# Designing an antibody Fv against holo-[acyl-carrier-protein] synthase

The target is holo-[acyl-carrier-protein] synthase from Orientia tsutsugamushi, the enzyme that attaches a phosphopantetheine arm to acyl carrier protein.

Target sequence: MIYGIGTDIIHIPRIEQLINKYSTKFINRILGKNEITIYQSLSIKQQTNFVAKRFAGKESVAKAIGTGITSSLLLRDIEILNNNLGKPIVYIPNAAKILLNNIKLTEYKIDISLSDDYPLAIAFTVISASI

Starting Fv: VH: QVQLVQSGAEVKKPGSSVKVSCKASGYDADKAIISWVRQAPGQGLEYLGIIAFRVDYTNYNEKFKGRVTITADKSTSTAYMELSSLRSEDTAVYYCARNPRDGIEPGYLMAVWGQGTMVTVSS VL: DVVMTQSPLSLPVTLGQPASISCRSSQSLLYSNGNNYLYWFQQRPGQSPRRLIYKASDRDSGVPDRFSGSGSGTDFTLKISRVEAEDVGVYYCMQLLDDPYTFGQGTKLEIK

Folding the sequences together gives this model.
């Protein structure tokens, strides 16, 4: 059963402008600790696409949960990492897990797809559950 | 004080593989971002790839993709670089280098270097 | 790949005199944030490389102030105001703007 879906489209040059204007302050708002480590290992050109895809990805996750980004679900609290095959894997904070549990979603899976073709980045998230 | 200690010199035959280790000692090894660079005798420096310990993230120079494998063992704070299908032109000193202890800018990569590992490929 | 070209490849210098090393990139290293992602390394004989300069002009911790970097876009210079005996070695520029990271071919600094 599909509990929710979320999608988001981001204009990559707008992310670049935000990074250039706010630097580490913007990065710390968007990325979690593990994502910052990946960001630090990327070339300068790769960094903008990475942040744009993570921004779109986290917005899509929050939409699929049903709350959007809130004071209790910040962008940096959602992490999107890759497995050994390069597949993106979503990690949500405990507050979001509690919210899903409170609506009786105890067995769920979060799947995400990310793509970019300059100047756009897109994300799509599906939350599926066996109720 | 951050130090990188690499494994000893190796002599290999063409077609075999080599695995070089790079142990990070000192504070906050889990934040290490380790780059691998080689230098053939009398030649310049060539980038091979990178690993971030915290998340086991790797990226490779496309020139070496398929022959190079970079891994990490977080319990021993050690990165490994394995190069397969060795040829005589792979004879080089292999270096590991890491980011400094602080800073989030990628411009701080390769701040601390290991002592180098000589790999000689000969029949 | 971004090609990095250094000149001269060999630089004999008299002790106490200035030295200048040029590095040219095949693409601009000036990013939209105003930073140039060009780095300088020193390799003394028999030693590992040591980072001297990051972002074209910023000295690393512990690097003597006689070393300075300048330039922007495609043309960069490393200067040593007064060469000392310990400065003997090979100097490399490197770019971190685009993957893969690439190095210049090196400049061997020697004392006359």
């Amino acid at each position: 059963m599909i509990y929710g879906i979320g999608t988001d489209i981001i204009h990559i040059p707008r992310i670049e402008q935000l990074i250039n204007k706010y630097s580490t302050k913007f990065i710390n708002r968007i990325l979690g600790k593990n994502e910052i480590t990946i960001y630090q290992s990327l070339s300068i050109k790769q960094q903008t696409n990475f942040v744009a895809k993570r921004f779109a990805g986290k917005e899509s996750v929050a939409k699929a949960i049903g709350t959007g980004i809130t004071s209790s679900l910040l962008l940096r609290d959602i992490e999107i990492l890759n497995n050994n095959l390069g597949k993106p894997i979503v990690y949500i904070p405990n507050a979001a897990k509690i919210l899903l549990n409170n609506i009786k979603l105890t067995e769920y899976k979060i799947d995400i797809s990310l793509s970019d073709d300059y100047p756009l980045a897109i994300a799509f998230t599906v939350i599926s559950a066996s109720i | 004080q951050v130090q990188l200690v690499q494994s000893g010199a190796e002599v290999k035959k063409p077609g075999s593989s080599v695995k070089v280790s790079c142990k990070a000692s000192g504070y906050d090894a889990d934040k290490a971002i380790i780059s691998w660079v080689r230098q053939a005798p009398g030649q310049g420096l060539e980038y091979l790839g990178i690993i971030a310990f915290r998340v086991d993230y790797t990226n490779y120079n496309e020139k070496f993709k398929g022959r190079v494998t970079i891994t990490a063992d977080k319990s021993t704070s050690t990165a490994y670089m394995e190069l397969s299908s060795l040829r005589s032109e792979d004879t080089a000193v292999y270096y590991c280098a890491r980011n400094p202890r602080d800073g989030i800018e990628p411009g701080y990569l390769m701040a601390v270097w290991g002592q180098g590992t000589m790999v000689t490929v000969s029949s | 790949d971004v090609v990095m070209t250094q000149s001269p490849l060999s630089l004999p210098v008299t002790l106490g005199q200035p030295a200048s090393i040029s590095c040219r990139s095949s693409q601009s290293l000036l990013y939209s944030n105003g930073n140039n992602y060009l780095y300088w390394f020193q390799q003394r004989p028999g030693q590992s490389p040591r980072r001297l300069i990051y972002k074209a002009s910023d000295r690393d911790s512990g690097v003597p102030d006689r070393f300075s970097g300048s330039g922007s876009g495609t043309d960069f210079t490393l200067k040593i105001s007064r060469v000392e005996a310990e400065d003997v070695g090979v100097y490399y520029c490197m770019q971190l703007l685009d993957d893969p990271y690439t190095f210049g071919q090196g400049t061997k600094l020697e004392i006359k």

The site is a mostly helical surface between target Glu16 and Thr48, with a short loop at Leu42 and Ser43. Numbering runs sequentially along each chain and follows no antibody scheme. Binder residues are marked VH or VL, and unmarked residues belong to the target.

At the start, CDR-H1 and CDR-H2 lie along the stretch from Lys33 to Leu42, while CDR-H3 reaches Thr24, Gln40 and Ile44. CDR-L1 meets Glu16, Asn20 and Ile44, and CDR-L3 pairs its backbone with that of Ile44 and Lys45.

Each step makes one or more substitutions in the parent, the best design so far. All structures and outcomes here are predicted by computation, and none is measured.

## 1. VH Tyr57→Asn

VH Tyr57→Asn leaves predicted affinity about the same, and the parent stays. The tyrosine in CDR-H2 lies against Ile38, Ser41 and Leu42, whereas the smaller asparagine reaches only Ile38. New contacts elsewhere, including a hydrogen bond from VH Glu105 to Thr24, may offset the loss.

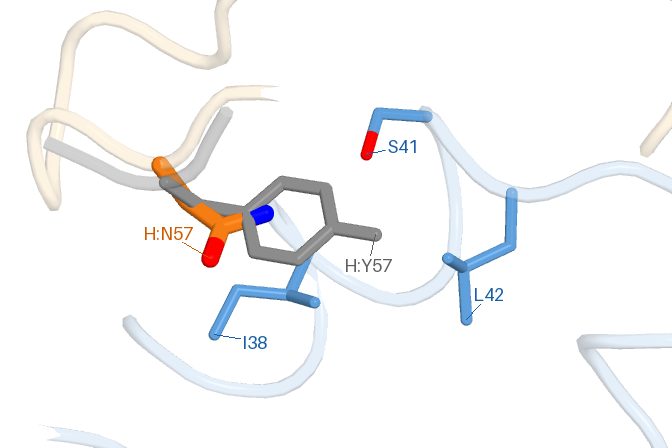
VH Tyr57→Asn beside Ile38, Ser41 and Leu42, with the old side chain gray, the new one orange and target residues blue. Dashes in these pictures mark polar contacts in a single prediction; a bond that most other predictions lack is treated as absent in the text.

## 2. VH Pro106→His / VL Tyr37→Leu / VL Leu97→Gln

Together, these substitutions are predicted to destabilize the complex severely, and they are discarded. In the parent, all three residues touch Ile44, with VH Pro106 also meeting Gln47 and VL Leu97 meeting Lys45. The variant cannot be placed reliably on the target, so its contacts are unknown. Disruption of the nonpolar surroundings of Ile44 is a plausible cause, but no single substitution can be blamed.

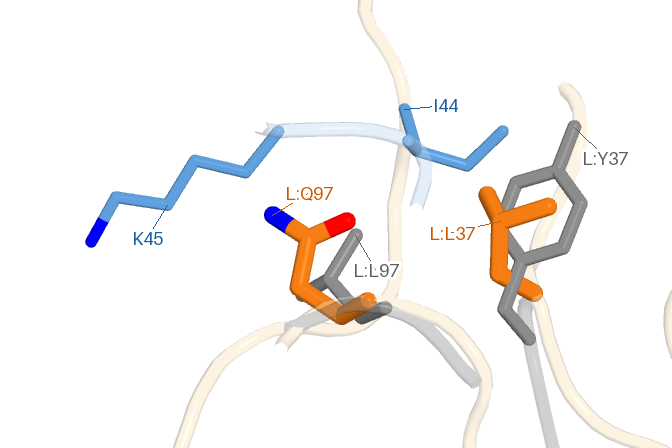
VL Leu97→Gln and VL Tyr37→Leu with target Ile44 and Lys45.

## 3. VH Gly103→Lys

Predicted affinity holds steady with VH Gly103→Lys, which is not kept. This CDR-H3 position hydrogen-bonds to Gln40 through its backbone. Lysine preserves that bond, and its long side chain finds no new partner.

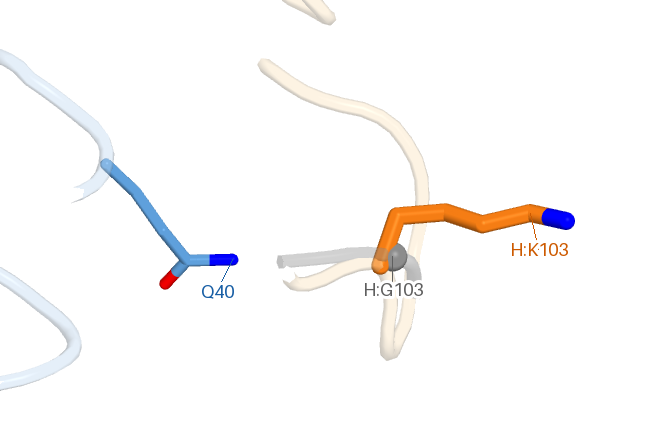
VH Gly103→Lys beside target Gln40.

## 4. VH Ile104→Val / VL Asp60→Ala / VL Asp99→Ser

This combination is expected neither to help nor to hurt, so the parent stands. VH Ile104 rests on Thr24, Ile36 and Gln40, while the shorter valine only grazes Thr24. VL position 60 has no lasting contact in either form, and VL position 99 still just brushes Ser43 and Gln46. Hydrogen bonds from CDR-L3 to Ser41 and Ile44 disappear, perhaps balanced by VH Pro106 settling against Tyr39.

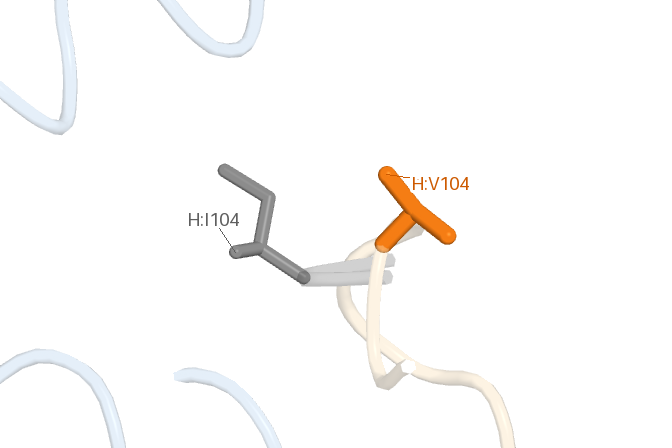
VH Ile104→Val, with the old binder overlaid on the new pose.

## 5. VH Glu105→Val

VH Glu105→Val makes little difference to predicted affinity and is dropped. The glutamate skims Ser23 and Thr24 from CDR-H3, and valine makes no persistent contact. Other contacts are exchanged: VH Gly103 loses its bond to Gln40, for example, while VL Gln27 gains one to Lys45.

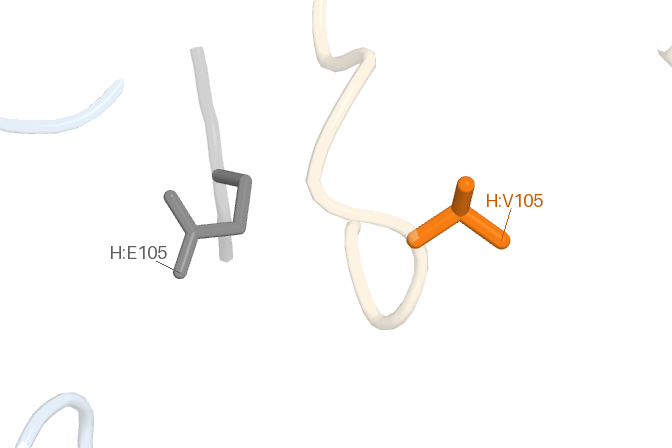
VH Glu105→Val, with the old binder superimposed on the new pose.

## 6. VL Tyr31→Leu / VL Asn33→Ser / VL Tyr101→Gln

The complex is predicted to be about as stable with these substitutions as without, and the parent remains. VL Leu31 keeps the contact with Ile44 but cannot make the tyrosine's hydrogen bonds to Glu16 and Thr48. VL Gln101 lets go of Ser41 and Ser43. In possible compensation, VL Ser33 adds a backbone hydrogen bond to Asn20, and VL Gln27 bonds to Lys45.

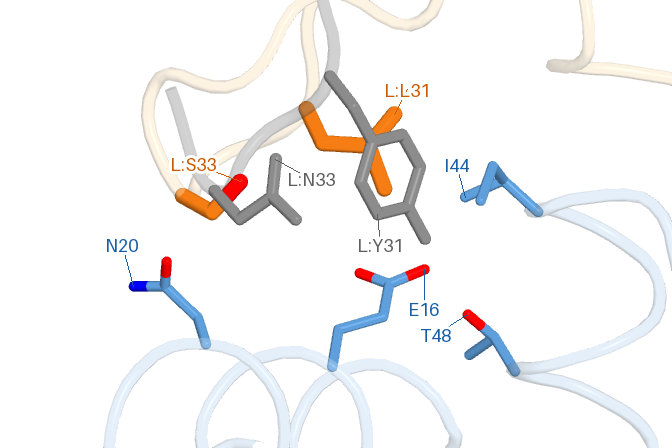
VL Tyr31→Leu and VL Asn33→Ser among target Glu16, Asn20, Ile44 and Thr48.

## 7. VL Leu96→Met

VL Leu96→Met is expected to be neutral and is not adopted. Both residues pair their backbone with that of Ile44, an interaction that probably depends little on this CDR-L3 side chain.

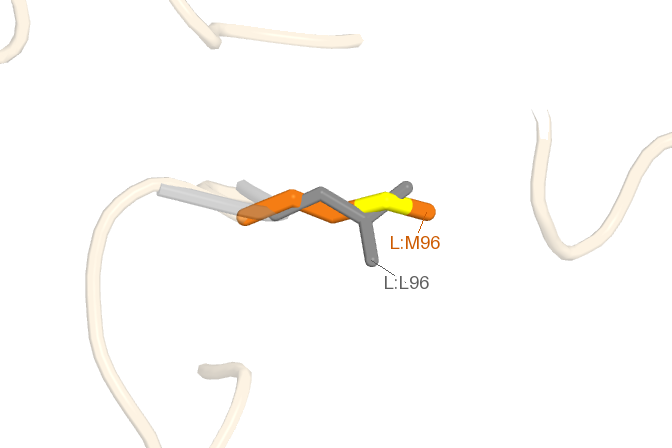
A close view of VL Leu96→Met.

## 8. VH Ile104→Tyr / VL Asn33→Tyr / VL Leu96→Ser

Predicted affinity hardly moves with this set, leaving the parent in place. VH Tyr104 keeps Thr24, gives up Ile36 and forms a backbone hydrogen bond to Gln40. The large ring of VL Tyr33 reaches Ile19 and Ser23, and the residue bonds to Asn20 and Tyr39. VL Ser96 retains the backbone pairing with Ile44. The gains may be cancelled by lost hydrogen bonds, including those from VL Tyr31 to Thr48 and VL Ser32 to Glu16.

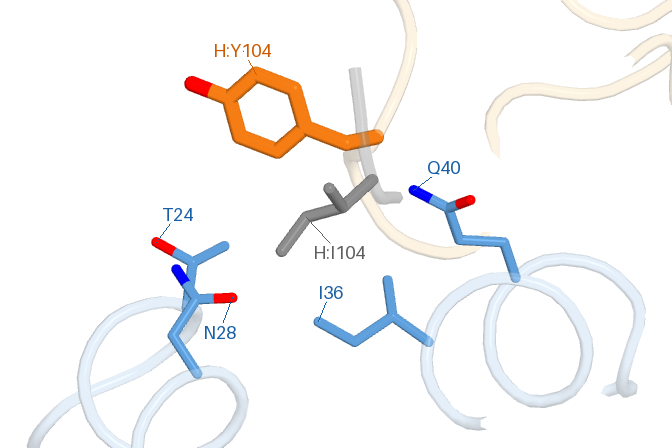
VH Ile104→Tyr with target Thr24, Asn28, Ile36 and Gln40.

## 9. VH Tyr57→His / VL Leu96→Ser / VL Asp98→Glu

These substitutions are expected to enhance affinity, and the variant becomes the parent. VH His57 retains Ile38 but loses Ser41 and Leu42. VL Ser96 keeps the backbone bond to Ile44, and VL Glu98, a methylene longer than aspartate, keeps the salt bridge to Lys45. The contacts do not explain the gain, and the credit belongs to the set as a whole.

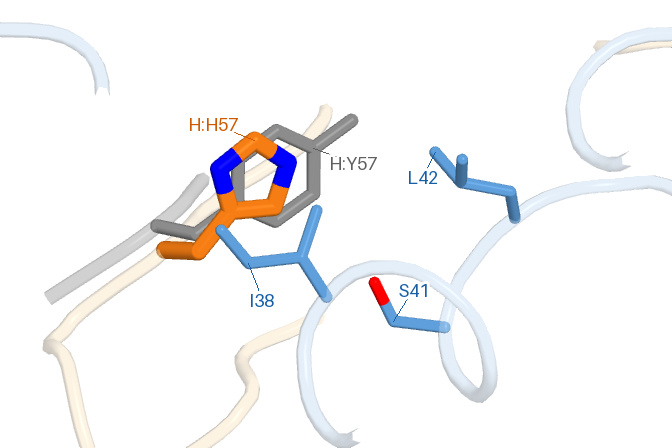
VH Tyr57→His beside target Ile38, Ser41 and Leu42.

## 10. VH Ile104→Val

Predicted affinity falls when VH Ile104→Val is made alone, so isoleucine stays. In the current parent it sits against Thr24, Ile27 and Tyr39, and valine trades Tyr39 for Ile36. VH Arg54 also loses its packing against Asn34, as does VL Asp99 against Gln46. Isoleucine's extra carbon may fill this patch better, although the neutral result of step 4 suggests that the cost depends on the rest of the design.

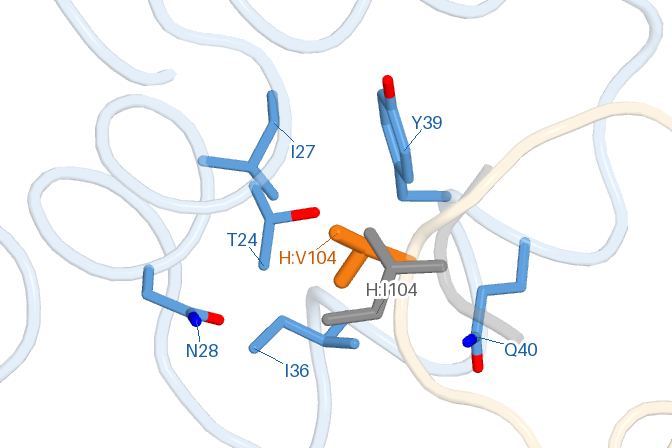
VH Ile104→Val amid target Thr24, Ile27, Asn28, Ile36, Tyr39 and Gln40.

## 11. VH Asp56→Asn / VH Arg101→Thr / VH Leu109→Pro

This trio is predicted to stabilize the complex and is carried forward. None of the positions holds a steady contact with the target before or after, and VH Ile104 even loses Tyr39, so direct contacts offer no explanation. Proline may restrict the motion of CDR-H3, or removing charges from CDR-H2 and CDR-H3 may favor their bound shapes. These possibilities cannot be separated here.

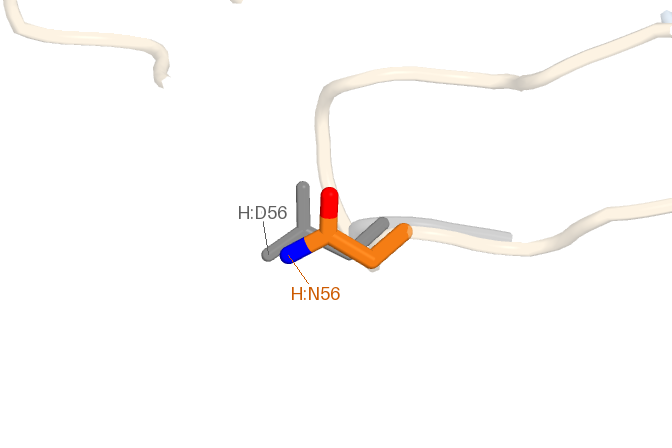
A close view of VH Asp56→Asn.

## 12. VL Ser32→Gln

VL Ser32→Gln is expected to hurt and is rejected. Serine hydrogen-bonds to Glu16 and Asn20, which lie about one helical turn apart. Glutamine merely brushes Glu16 and Tyr118, and neighboring VL Tyr31 stops packing against Glu16. Although also polar, glutamine seems too long to reproduce serine's geometry in CDR-L1.

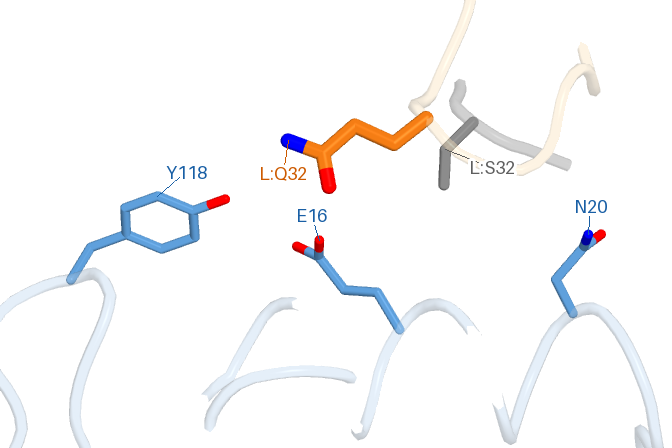
VL Ser32→Gln near target Glu16, Asn20 and Tyr118.

## 13. VL Tyr37→Leu

On its own, VL Tyr37→Leu is expected to reduce affinity, and tyrosine is retained. Either residue touches Ile44 from CDR-L1, but with leucine, VL Glu98 no longer packs against Lys45, nor VL Asp99 against Gln46. CDR-H3 gains some contacts, apparently too little to compensate. The aromatic ring may help to position CDR-L3, and its loss may have contributed in step 2.

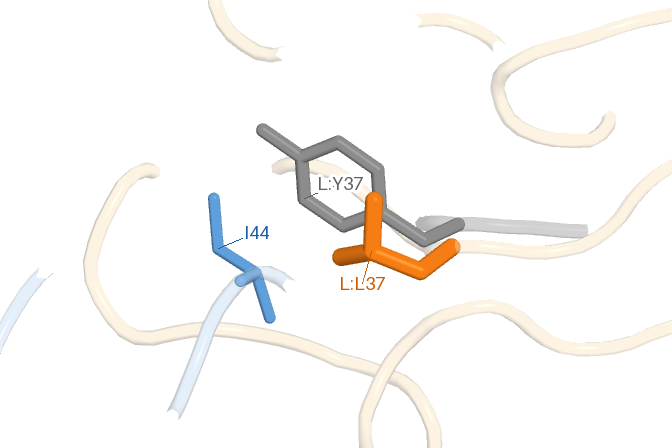
VL Tyr37→Leu against target Ile44.

## 14. VL Asp99→Ser

With VL Asp99→Ser, predicted affinity is essentially unchanged, and the parent stays. Aspartate now leans on Gln46, whereas serine makes only glancing contact with Ser43 and Gln46. This CDR-L3 contact therefore seems to contribute little by itself.

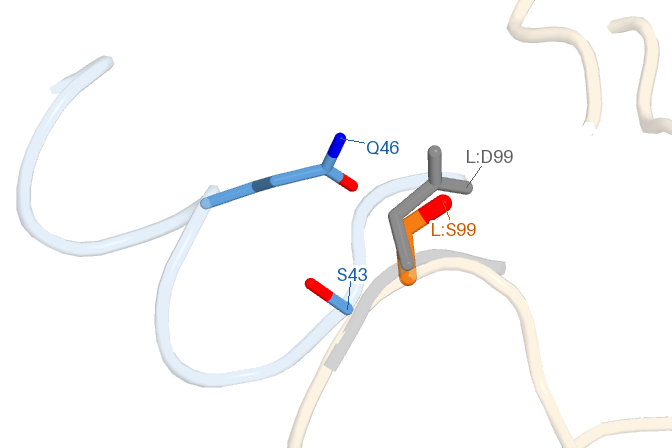
VL Asp99→Ser near target Ser43 and Gln46.

## 15. VH His57→Phe

Predicted affinity rises slightly with VH His57→Phe, which joins the parent. Histidine touches only Ile38, while phenylalanine spans Ile38 and Leu42, and VH Ile104 picks up Ile36. A nonpolar ring plausibly suits these aliphatic side chains. The preference looks modest, since asparagine gives up Leu42 in step 1 without an evident penalty.

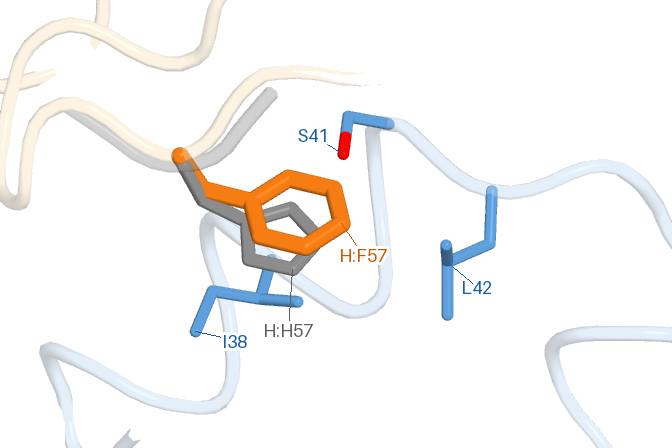
VH His57→Phe beside target Ile38, Ser41 and Leu42.

## 16. VL Asn33→Gln / VL Leu97→Gln / VL Tyr101→Met

These substitutions are predicted to destabilize the complex and are set aside. VL Gln33 scarcely reaches Asn20, and VL Met101 loses Ser43. VL Gln97 keeps Ile44 and the backbone bond to Lys45, but no longer packs against that lysine. In CDR-H3, VH Ile104 loses its packing with Thr24 and Ile27, and VH Gly103 its bond to Gln40. The cost may come from this widespread loosening, which cannot be traced to one substitution.

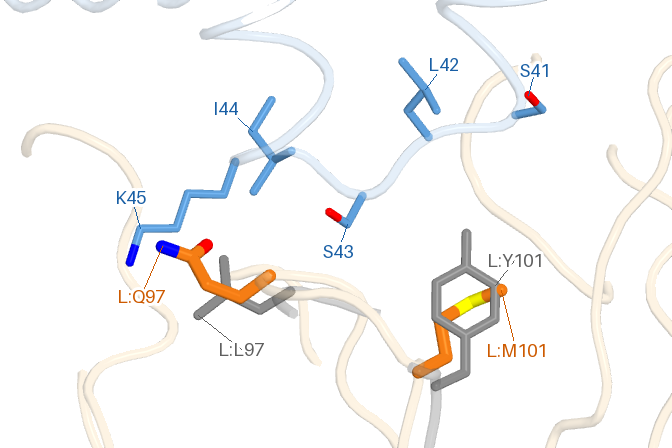
VL Leu97→Gln and VL Tyr101→Met along target Ser41 to Lys45.

## 17. VL Asp99→His

No appreciable change in affinity is expected from VL Asp99→His, so aspartate remains. Histidine preserves the contact with Gln46, and new hydrogen bonds link VH Asn59 to Gln46 and VL Leu97 to Ser43. Such bonds may add little when they simply replace bonds to water.

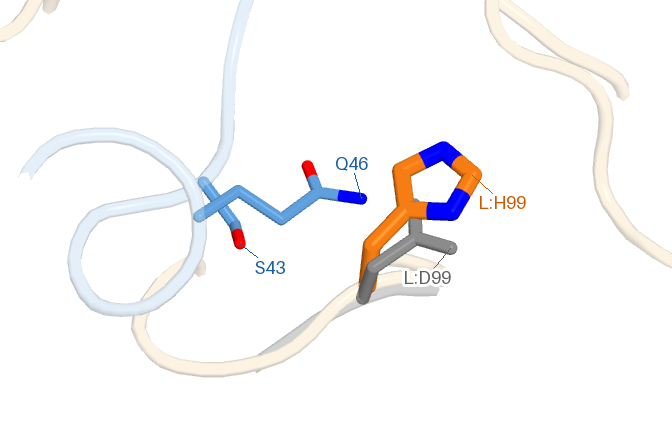
VL Asp99→His near target Ser43 and Gln46.

## 18. VH Asp30→Thr / VH Ile50→Thr / VL Leu97→Tyr

Predicted affinity stays level with this combination, which is not kept. VH position 30 has no stable contact either way, and VH Thr50 only grazes Ser41, where isoleucine rests against it. VL Tyr97 stops packing against Lys45 but keeps the backbone bond to it and the contact with Ile44, which may be sufficient here.

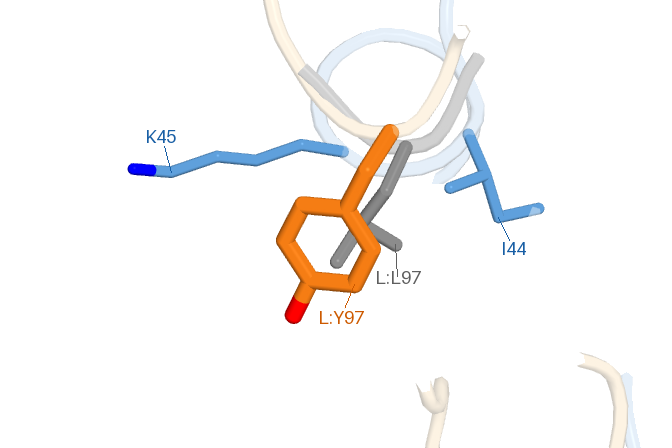
VL Leu97→Tyr beside target Ile44 and Lys45.

## 19. VH Ile50→Arg

VH Ile50→Arg is expected to reduce affinity and is discarded. Arginine replaces the packing against Ser41 with a hydrogen bond to its backbone. Meanwhile, CDR-H3 loses contacts with Thr24, Ile27 and Gln40, suggesting that the long, charged side chain disturbs the fit. VH Arg54 also approaches the like-charged Lys33, although that happens in step 18 without a net cost.

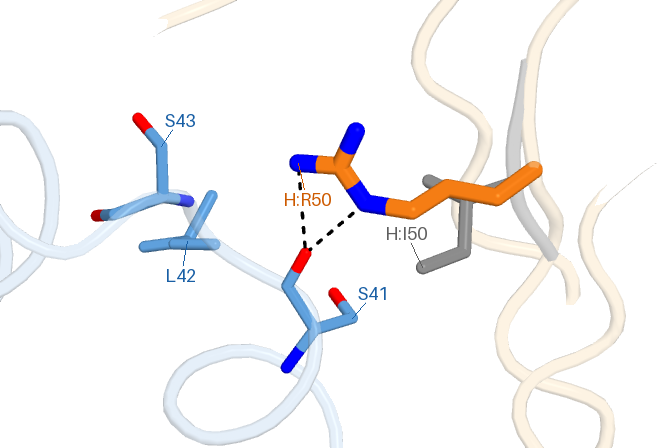
VH Ile50→Arg beside target Ser41, Leu42 and Ser43.

## The final design

The best design is the parent established in step 15, and its predicted affinity is far above that of the starting Fv. It carries VH Asp56→Asn / VH Tyr57→Phe / VH Arg101→Thr / VH Leu109→Pro / VL Leu96→Ser / VL Asp98→Glu, and its interface is modelled with confidence.

Final Fv: VH: QVQLVQSGAEVKKPGSSVKVSCKASGYDADKAIISWVRQAPGQGLEYLGIIAFRVNFTNYNEKFKGRVTITADKSTSTAYMELSSLRSEDTAVYYCARNPTDGIEPGYPMAVWGQGTMVTVSS VL: DVVMTQSPLSLPVTLGQPASISCRSSQSLLYSNGNNYLYWFQQRPGQSPRRLIYKASDRDSGVPDRFSGSGSGTDFTLKISRVEAEDVGVYYCMQSLEDPYTFGQGTKLEIK

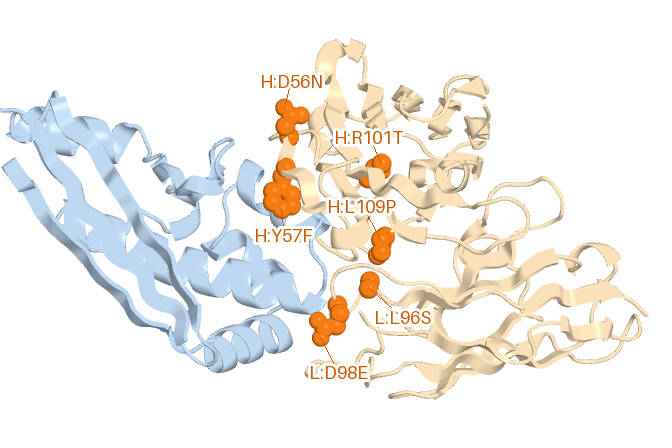
The whole final complex, with the target pale blue, the binder pale orange and side chains that differ from the start as orange spheres.

## What this target wants from a binder

On the VH side, the predictions favor nonpolar side chains against the target's helices. Isoleucine suits VH position 104, against Thr24, Ile27 and Ile36. Phenylalanine is slightly preferred to histidine at VH position 57, over Ile38 and Leu42, and VH Ile50 supplies compact, uncharged packing at Ser41.

On the VL side, they favor a small hydrogen-bonding residue, VL Ser32, between Glu16 and Asn20, and an aromatic one, VL Tyr37, beside Ile44. VL positions 96 and 97 pair their backbones with Ile44 and Lys45, while an acidic residue at VL position 98 meets the lysine's charge. VL positions 96 and 99 and VH position 103 accept varied side chains.

The predictions also favor two groups whose members' individual roles remain unresolved. One is VL Ser96 and VL Glu98, introduced with a change at VH position 57. The other is VH Asn56, VH Thr101 and VH Pro109, which shows that loop positions without direct contacts deserve attention.

They disfavor arginine at VH position 50, valine at VH position 104, glutamine at VL position 32 and leucine at VL position 37, as well as the combined VL changes of step 16. The largest predicted loss follows replacing VH Pro106, VL Tyr37 and VL Leu97 together, all of which surround target Ile44.